A histidine in a surface loop marks one edge of the binding site on this ClpA/ClpB-like protein from Kutzneria. Beside it runs a helix in which small and hydrophobic side chains lie among arginines. The binder is a 93-residue minibinder that meets this surface mainly through its second and third helices.

Target sequence: MASRGTSTRKPVSERTSRALAIARREARAQVSSGHLLLGALHPDGGGIKIDADLDELREHVAKLTDGPSDPHVRLSDRVKRVLTEHRSIRDVVTALLDDPESTASRALARAGVDPALLRGKTDKVSRELKYR

Starting binder sequence: SMKELEKLLKEFLKLVEDFLANRKELKEEAKEAAEEAEDEDEDEKEYSPYSEYLGNAQMMADEILDMAAELGDEEIADIATEAYNRLLDAFFQ

Predicted structure:
């Protein structure tokens, strides 16, 4: 813990940190809620598993965020706010999907994926197994 | 301010260099912590020194880029982006 006094805020969870890192590498100009959602579903990222075509979802995110590249990729205001207010990957994904106008919500709608599948299924199964 | 931006950049670059110098050990510690946490609350295994570096670095980098854009300092933005990309590349090796 070499620099404990240099951070003024608590870090997001490891799964959220991984999801963001993947989202940052996939975004061309700005990390949208769609990019963060893809990072949350990535096995090296957030690790949330769903029965959906992730390549199709990625294509929808790409179309919704189409535009020129930026050498300095920054977080969208929505992503910034969600990561300030939430720490765990479960809470982050839930917050991204609360707004039906978010890129994440719009991409799911285009892919025909019910957002309720993302809010609880993977986390609920894990919690049930823990409680047993 | 420009002084705040330069201070934040200095802190960020030190964080990145510390990570790159120690990433193998940090990654091994995180792997061992994750294995020990398999029977524990999922929230406990979401924090490790390895993930703390990544989370802190990502939020610091974004703050630096926002401030650099506001001040019009492309040189600092380039420095921060390059260091951030080096950290990301190393993290996923």
């Amino acid at each position: 813990m070499a620099s404990r006094g240099t951070s003024t805020r608590k870090p997001v969870s490891e799964r959220t940190s991984r999801a963001l890192a993947i989202a940052r590498r996939e975004a061309r100009a700005q990390v949208s809620s769609g990019h963060l959602l893809l990072g949350a579903l990535h096995p090296d990222g957030g690790g949330i598993k769903i029965d959906a075509d992730l390549d199709e979802l990625r294509e929808h995110v790409a179309k919704l965020t189409d535009g020129p590249s930026d050498p300095h990729v920054r977080l969208s205001d929505r992503v910034k706010r969600v990561l300030t207010e939430h720490r765990s990957i479960r809470d982050v994904v839930t917050a991204l999907l609360d707004d039906p106008e978010s890129t994440a919500s719009r991409a799911l709608a285009r892919a025909g994926v019910d957002p309720a599948l993302l809010r609880g299924k993977t986390d609920k199964v894990s919690r049930e197994l823990k409680y047993r | 301010s420009m002084k705040e931006l330069e201070k934040l950049l200095k802190e960020f670059l030190k964080l990145v260099e510390d990570f790159l110098a120690n990433r193998k050990e940090l990654k091994e510690e995180a792997k061992e912590a994750a294995e020990e946490a398999e029977d524990e609350d999922e929230d406990e295994k979401e924090y490790s020194p390895y993930s703390e570096y990544l989370g802190n670095a990502q939020m610091m980098a974004d703050e630096i880029l926002d401030m650099a854009a506001e001040l019009g300092d492309e040189e600092i933005a380039d420095i921060a982006t390059e260091a951030y990309n080096r950290l990301l590349d190393a993290f996923f090796q």

All structures and binding effects here are computed from a prediction of the interface, and none is measured. Each mutant carries substitutions in the binder and is compared with the baseline, the best design up to that point.

## Mutant 1: E46G, E52W, L65Y

The predicted effect of E46G, E52W and L65Y on binding is negative. Loop position 46 loses its contacts with target S13 and R15, while position 52 leaves target P11 for R4. Y65 keeps the leucine's contacts with target H72 and R74, adding V73 and a backbone hydrogen bond to R74. The individual effects cannot be separated, and the starting design remains the baseline.

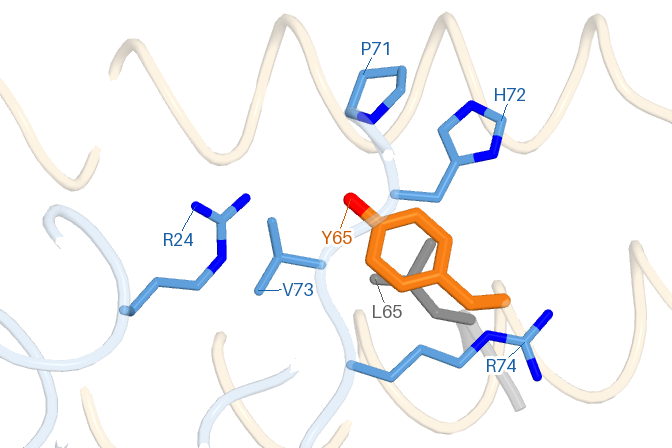
L65Y beside target H72, V73 and R74, with the old side chain in gray, the new one in orange and target residues in blue. Each close-up shows one of several predicted models, with close polar atoms joined by dashes; some don't hold up in repeat predictions, and the text doesn't count them.

## Mutant 2: F92Q

With F92Q, binding is expected to be compromised. Near the end of helix 3, the phenylalanine rests on target A21 and I22, whereas glutamine leaves them and hydrogen-bonds to target R25. A polar bond apparently cannot repay the loss of cover over this hydrophobic patch, and F92 stays.

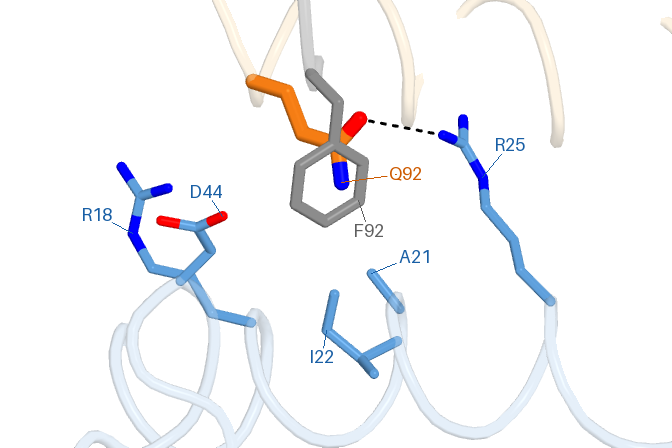
F92Q with target A21, I22 and R25.

## Mutant 3: Y47P

Against the target, the Y47P mutant is predicted to outperform the baseline. The loop tyrosine lies against target S13, while proline meets target P11 and the binder shifts position. Helix 1 now reaches the target, with binder K27 and A30 on target Y131 and binder A34 on target R127. Proline restricts the backbone and may hold the loop in a shape that suits this arrangement. Y47P is carried forward.

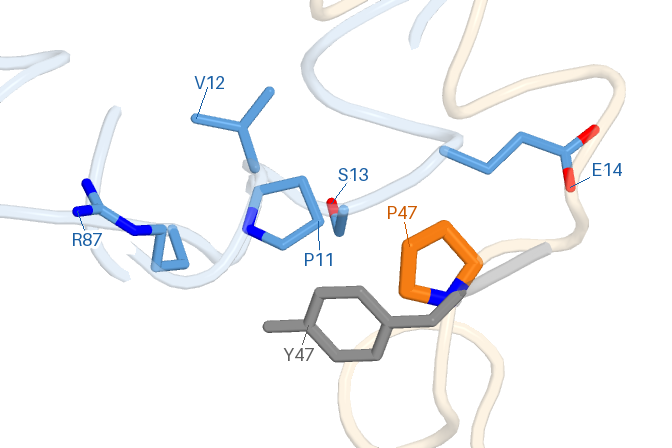
Y47P alongside target P11, V12, S13 and E14.

## Mutant 4: D62E, L65S

Modelling places the D62E and L65S pair far below the baseline. In helix 2, E62 preserves the hydrogen bond to the backbone of target L75 and forms salt bridges with target R24 and K80. However, S65 loses the leucine's contact with target H72, the binder moves, and the new helix 1 contacts disappear. A longer acid, a smaller neighbour or both may spoil the fit along the target's loop. Neither is kept.

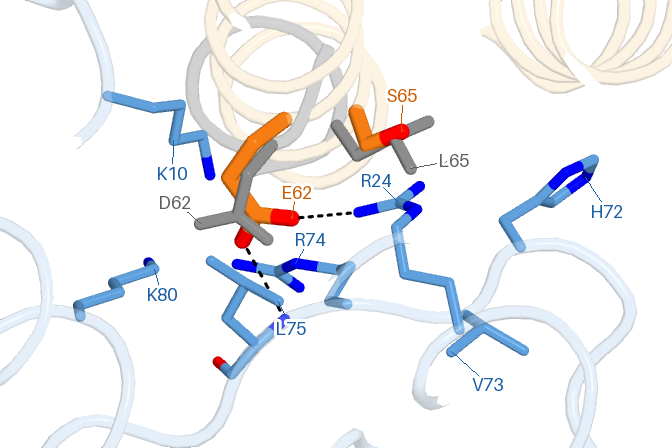
D62E and L65S among target R24, H72, R74, L75 and K80.

## Mutant 5: S51R

With S51R in place, the binder is predicted to hold the target less well. The helix 2 serine sits against target E14, and arginine turns that contact into a salt bridge. Yet the binder is displaced, and helix 1 loses contacts with target Y131 and R127. A long side chain may not fit here despite its complementary charge, so S51 is retained.

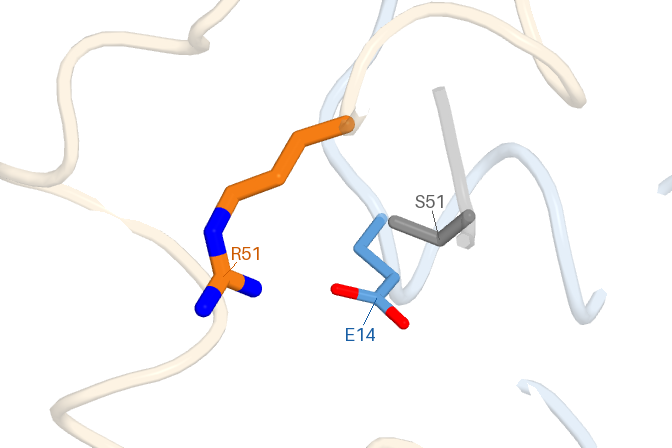
S51R and target E14, with the old binder superimposed on the new pose.

## Mutant 6: Q93D

The Q93D mutant is computed to bind as strongly as the baseline. The terminal glutamine has no lasting partner on the target, and aspartate only grazes target R132. An added charge probably matters little at so peripheral a position, and the baseline stands.

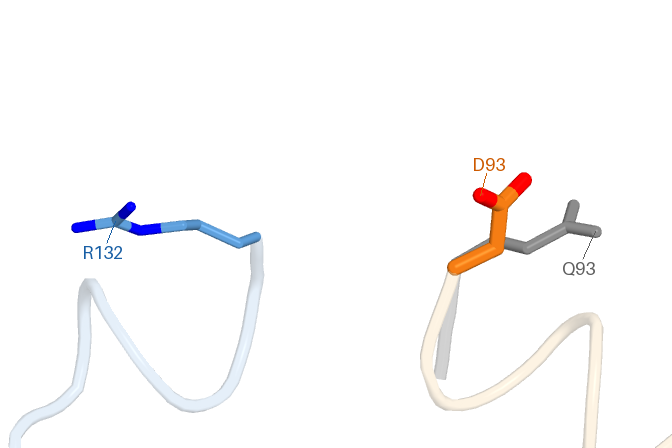
Q93D near target R132.

## Mutant 7: E42A, F92N

Together, E42A and F92N have a negative effect on predicted binding. Alanine in the binder's loop removes both a salt bridge with target K130 and a possible repulsion from target E14. N92 lies against target R25, abandoning the ring's contacts with target A21, I22 and D44. This resembles F92Q, although E42A may contribute, and both substitutions are dropped.

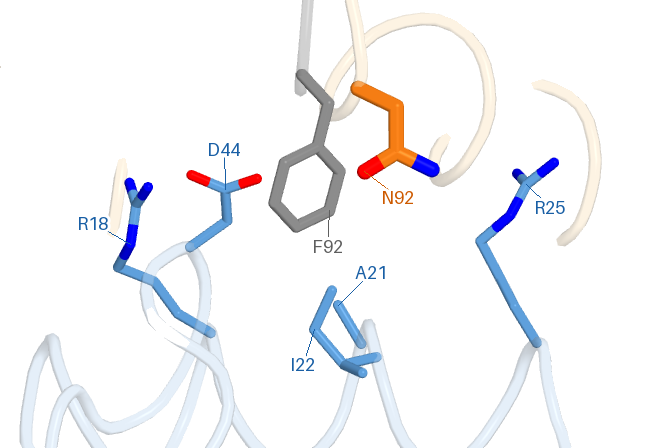
F92N with target A21, I22, R25 and D44.

## Mutant 8: D78T, Q93W

Introducing D78T and Q93W is expected to leave binding unchanged. In helix 3, threonine gives up the aspartate's hydrogen bond to target H72, but binder E74 and T81 form their own bonds to that histidine, which may compensate. W93, like the glutamine before it, finds no stable contact. Neither substitution is adopted.

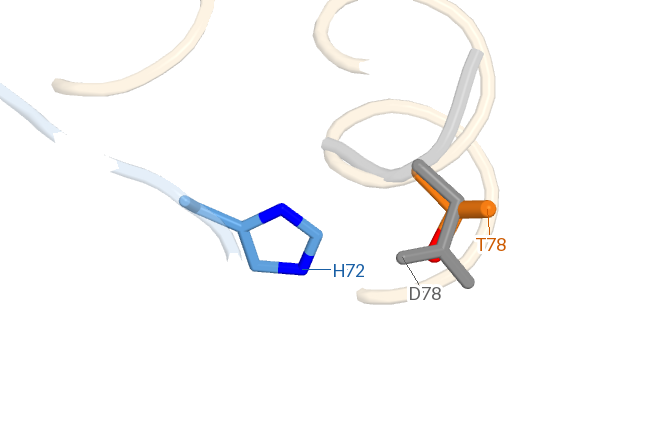
D78T next to target H72.

## Mutant 9: K27F, A37Q, L54S

The mutant combining K27F, A37Q and L54S performs worse than the baseline in the prediction. The two helix 1 positions lose their respective contacts with target Y131 and R127. In helix 2, leucine covers target S17 and A21, whereas S54 only hydrogen-bonds to S17, and the binder settles differently. Reduced hydrophobic packing and a loosened helix 1 are both plausible causes. The baseline is unchanged.

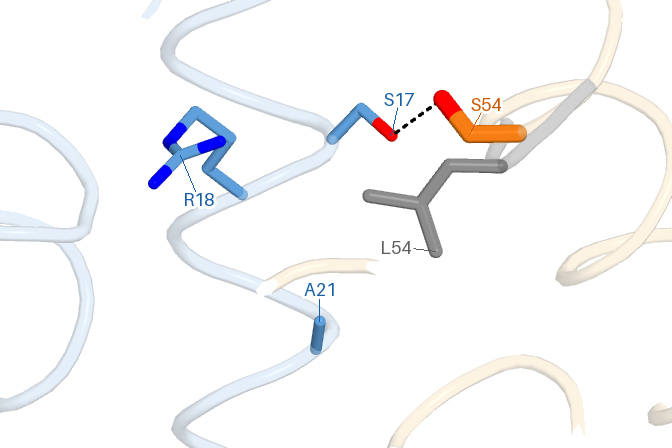
L54S facing target S17, R18 and A21.

## Mutant 10: A37S, G55W, D78Q

The calculation ranks A37S, G55W and D78Q together above the baseline. Glycine in helix 2 scarcely reaches target S17, while W55 spreads across target P11, V12, S17 and L83. S37 loses a backbone hydrogen bond to target R127. Q78 trades a hydrogen bond to target H72 for packing, as binder E74 and T81 take up bonds to it.

Replacing glycine could steady the helix as well as add contact, but the gain cannot be assigned to any one substitution. All three enter the baseline.

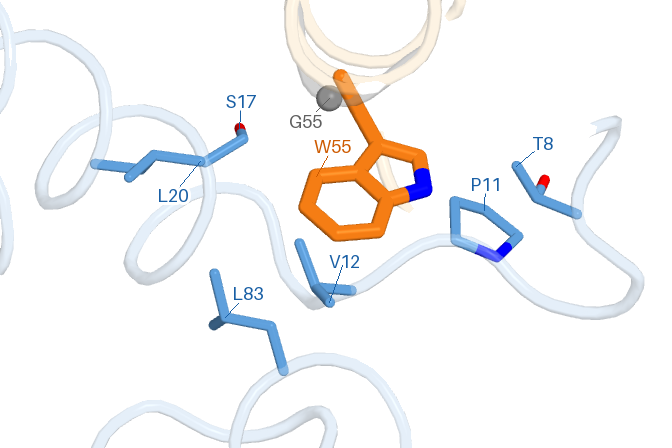
G55W with target P11, V12, S17 and L83.

## Mutant 11: S48A, L88H

Carrying S48A and L88H, the design is expected to bind the target better. The loop alanine sheds the serine's faint contacts with target E14 and Y131. In helix 3, H88 keeps the leucine's contact with target A21 and also lies against target R25. A polar ring may suit this boundary between hydrophobic and charged surface, though S48A could also be responsible. Both are carried forward.

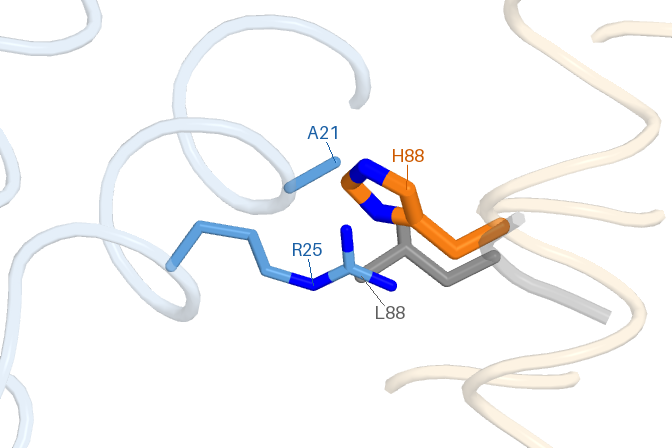
L88H beside target A21 and R25.

## Mutant 12: D66Q, F92R

The D66Q and F92R mutant is modelled as binding less strongly than the baseline. In helix 2, Q66 still touches target R74 and K80 but cannot form the aspartate's salt bridges. R92 leaves the patch around target A21 and I22 and brings a positive charge near target R25, which loses its salt bridge with binder D89. Both substitutions seem poorly matched to this basic surface, and neither is kept.

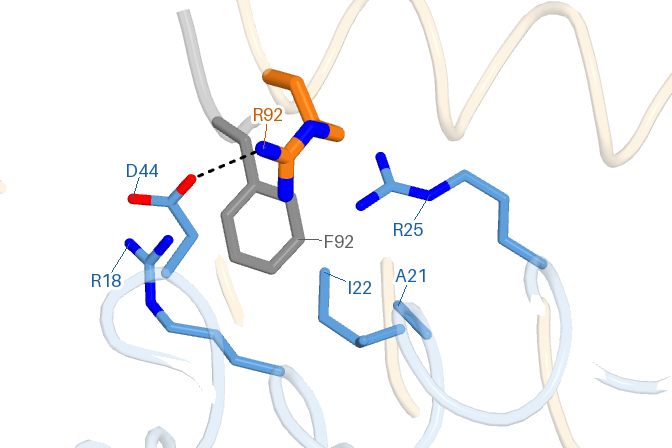
F92R among target R18, A21, I22 and R25.

## Mutant 13: E52L, E74Q, F92L

The computed effect of E52L, E74Q and F92L on binding is negative. L52 maintains contact with target P11, but Q74 in helix 3 lets go of target H72. L92 merely brushes target R25, where phenylalanine covers target R18, A21, I22 and D44. Hydrophobicity alone may therefore be insufficient at position 92, although the accompanying substitutions leave this uncertain. The baseline holds.

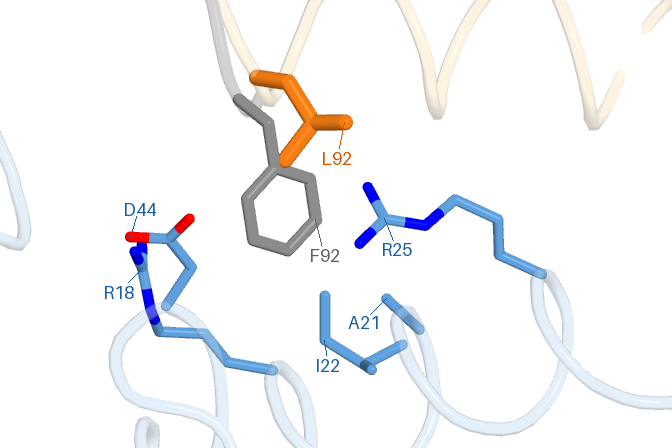
F92L with target R18, A21, I22, R25 and D44.

## Mutant 14: E44G, W55A, A77L

If E44G, W55A and A77L were made, predicted binding would be about the same. Loop position 44 has no steady contact in either form. A55 retains only glancing contacts with target P11 and V12 and loses L83, while binder M59 comes to rest on target L75. L77 still lies on target H72 and adds a backbone hydrogen bond to it. Either the tryptophan's bulk is dispensable or these gains offset its removal. The baseline keeps W55 and takes none of the three.

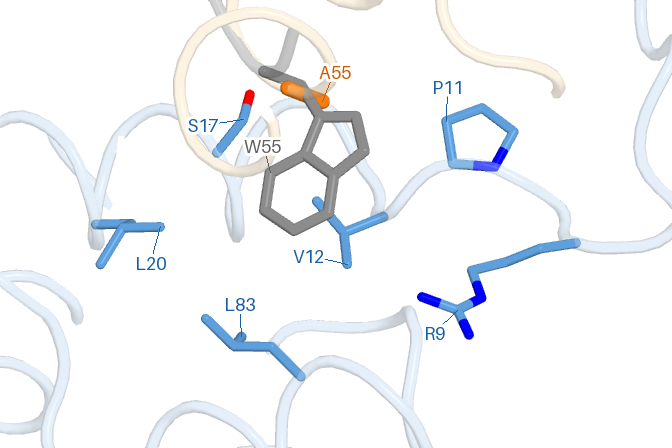
W55A near target P11, V12, S17 and L83.

## Mutant 15: E46V

Against the target, E46V is predicted to perform on par with the baseline. Valine forfeits the loop's salt bridge with target K10, while binder D43 gains a backbone hydrogen bond to target R87. The bridge may be worth little or be easily compensated. E46 remains.

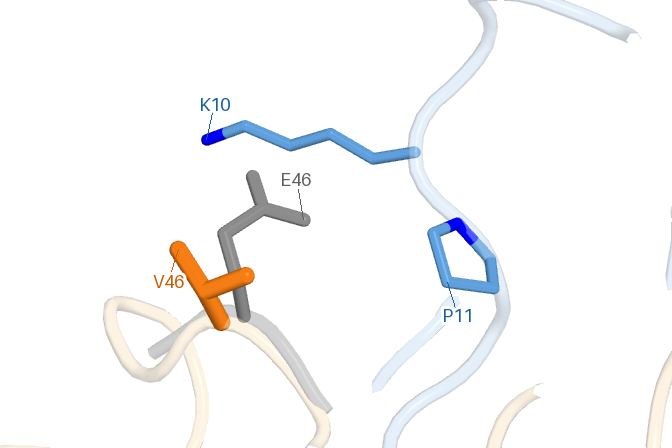
E46V beside target K10 and P11.

## Mutant 16: S51K, Q58F

Prediction puts the S51K and Q58F pair far below the baseline. K51 forms a salt bridge with target E14 but loses the serine's hydrogen bond to target S17. Binder Q58 bonds to the backbone of that same target serine and touches target L20, whereas F58 makes no lasting contact. The binder shifts, and its L54 leaves target S17 and A21.

New salt bridges from the binder's loop apparently cannot make up for this separation. The result echoes S51R, with the share due to Q58F unresolved, and both substitutions are discarded.

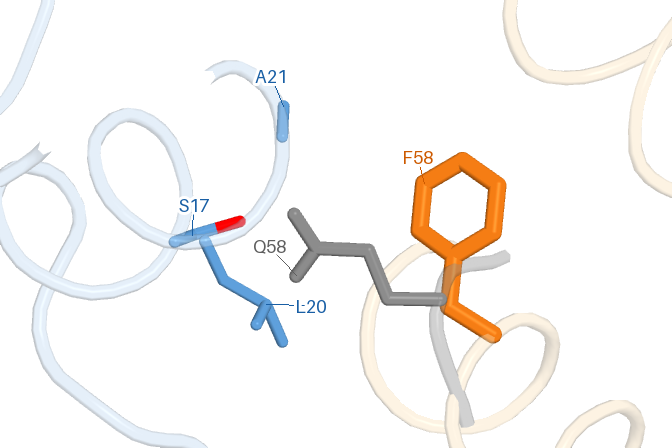
Q58F with target S17, L20 and A21.

## Mutant 17: E74S, F91Y

With E74S and F91Y in place, the design is expected to bind about equally well. S74 loses the hydrogen bond to target H72 and hardly reaches it. Further along helix 3, Y91 preserves the ring's contact with target R18 and adds a hydrogen bond to target E14. The effects may be small or may cancel, and neither substitution is retained.

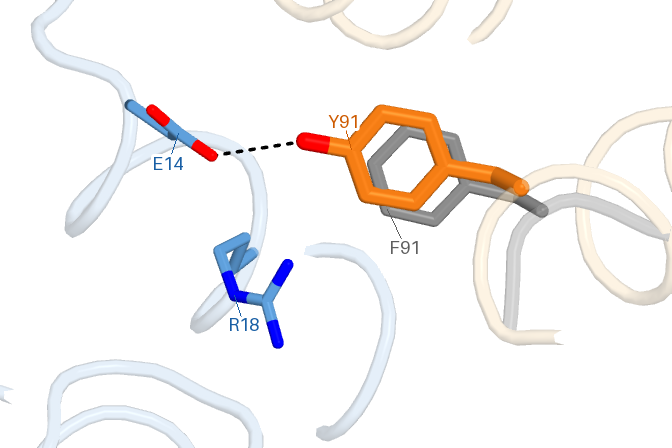
F91Y alongside target E14 and R18.

## The preferred interface

The best design is mutant 11, which carries A37S, Y47P, S48A, G55W, D78Q and L88H. It ranks far above the start in predicted binding, and its interface is modelled with confidence.

Final binder sequence: SMKELEKLLKEFLKLVEDFLANRKELKEEAKEAAEESEDEDEDEKEPAPYSEYLWNAQMMADEILDMAAELGDEEIAQIATEAYNRLHDAFFQ

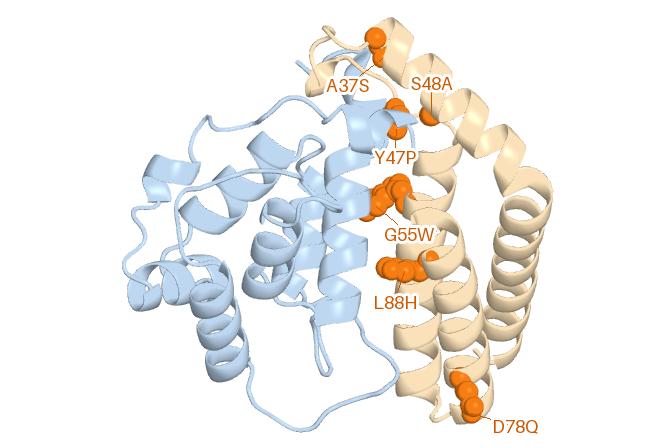
The final complex, with the target in pale blue, the binder in pale orange and side chains that differ from the start as orange spheres.

The predictions favor phenylalanine at binder position 92, covering target A21 and I22. Every mutant that replaces it fares worse, though only glutamine is tested alone. Single substitutions also support proline at loop position 47 and serine over arginine at 51.

Evidence for the rest comes from combined substitutions. Along helix 2, it favors a hydrophobic L54 and a hydrogen-bonding Q58 near target S17, followed by the short acids D62 and D66 facing the basic patch of target R74 and K80, with binder L65 against target H72. Binder W55 and H88 belong to improved designs, but neither is shown to be necessary. Positions 46, 78 and 93 appear tolerant, and 91 accepts either phenylalanine or tyrosine.

The changes to avoid are long basic side chains at 51, loss of the ring at 92, and combinations that disturb the close fit of helix 2. Extra salt bridges are no assurance of stronger predicted binding when they come at the expense of existing packing.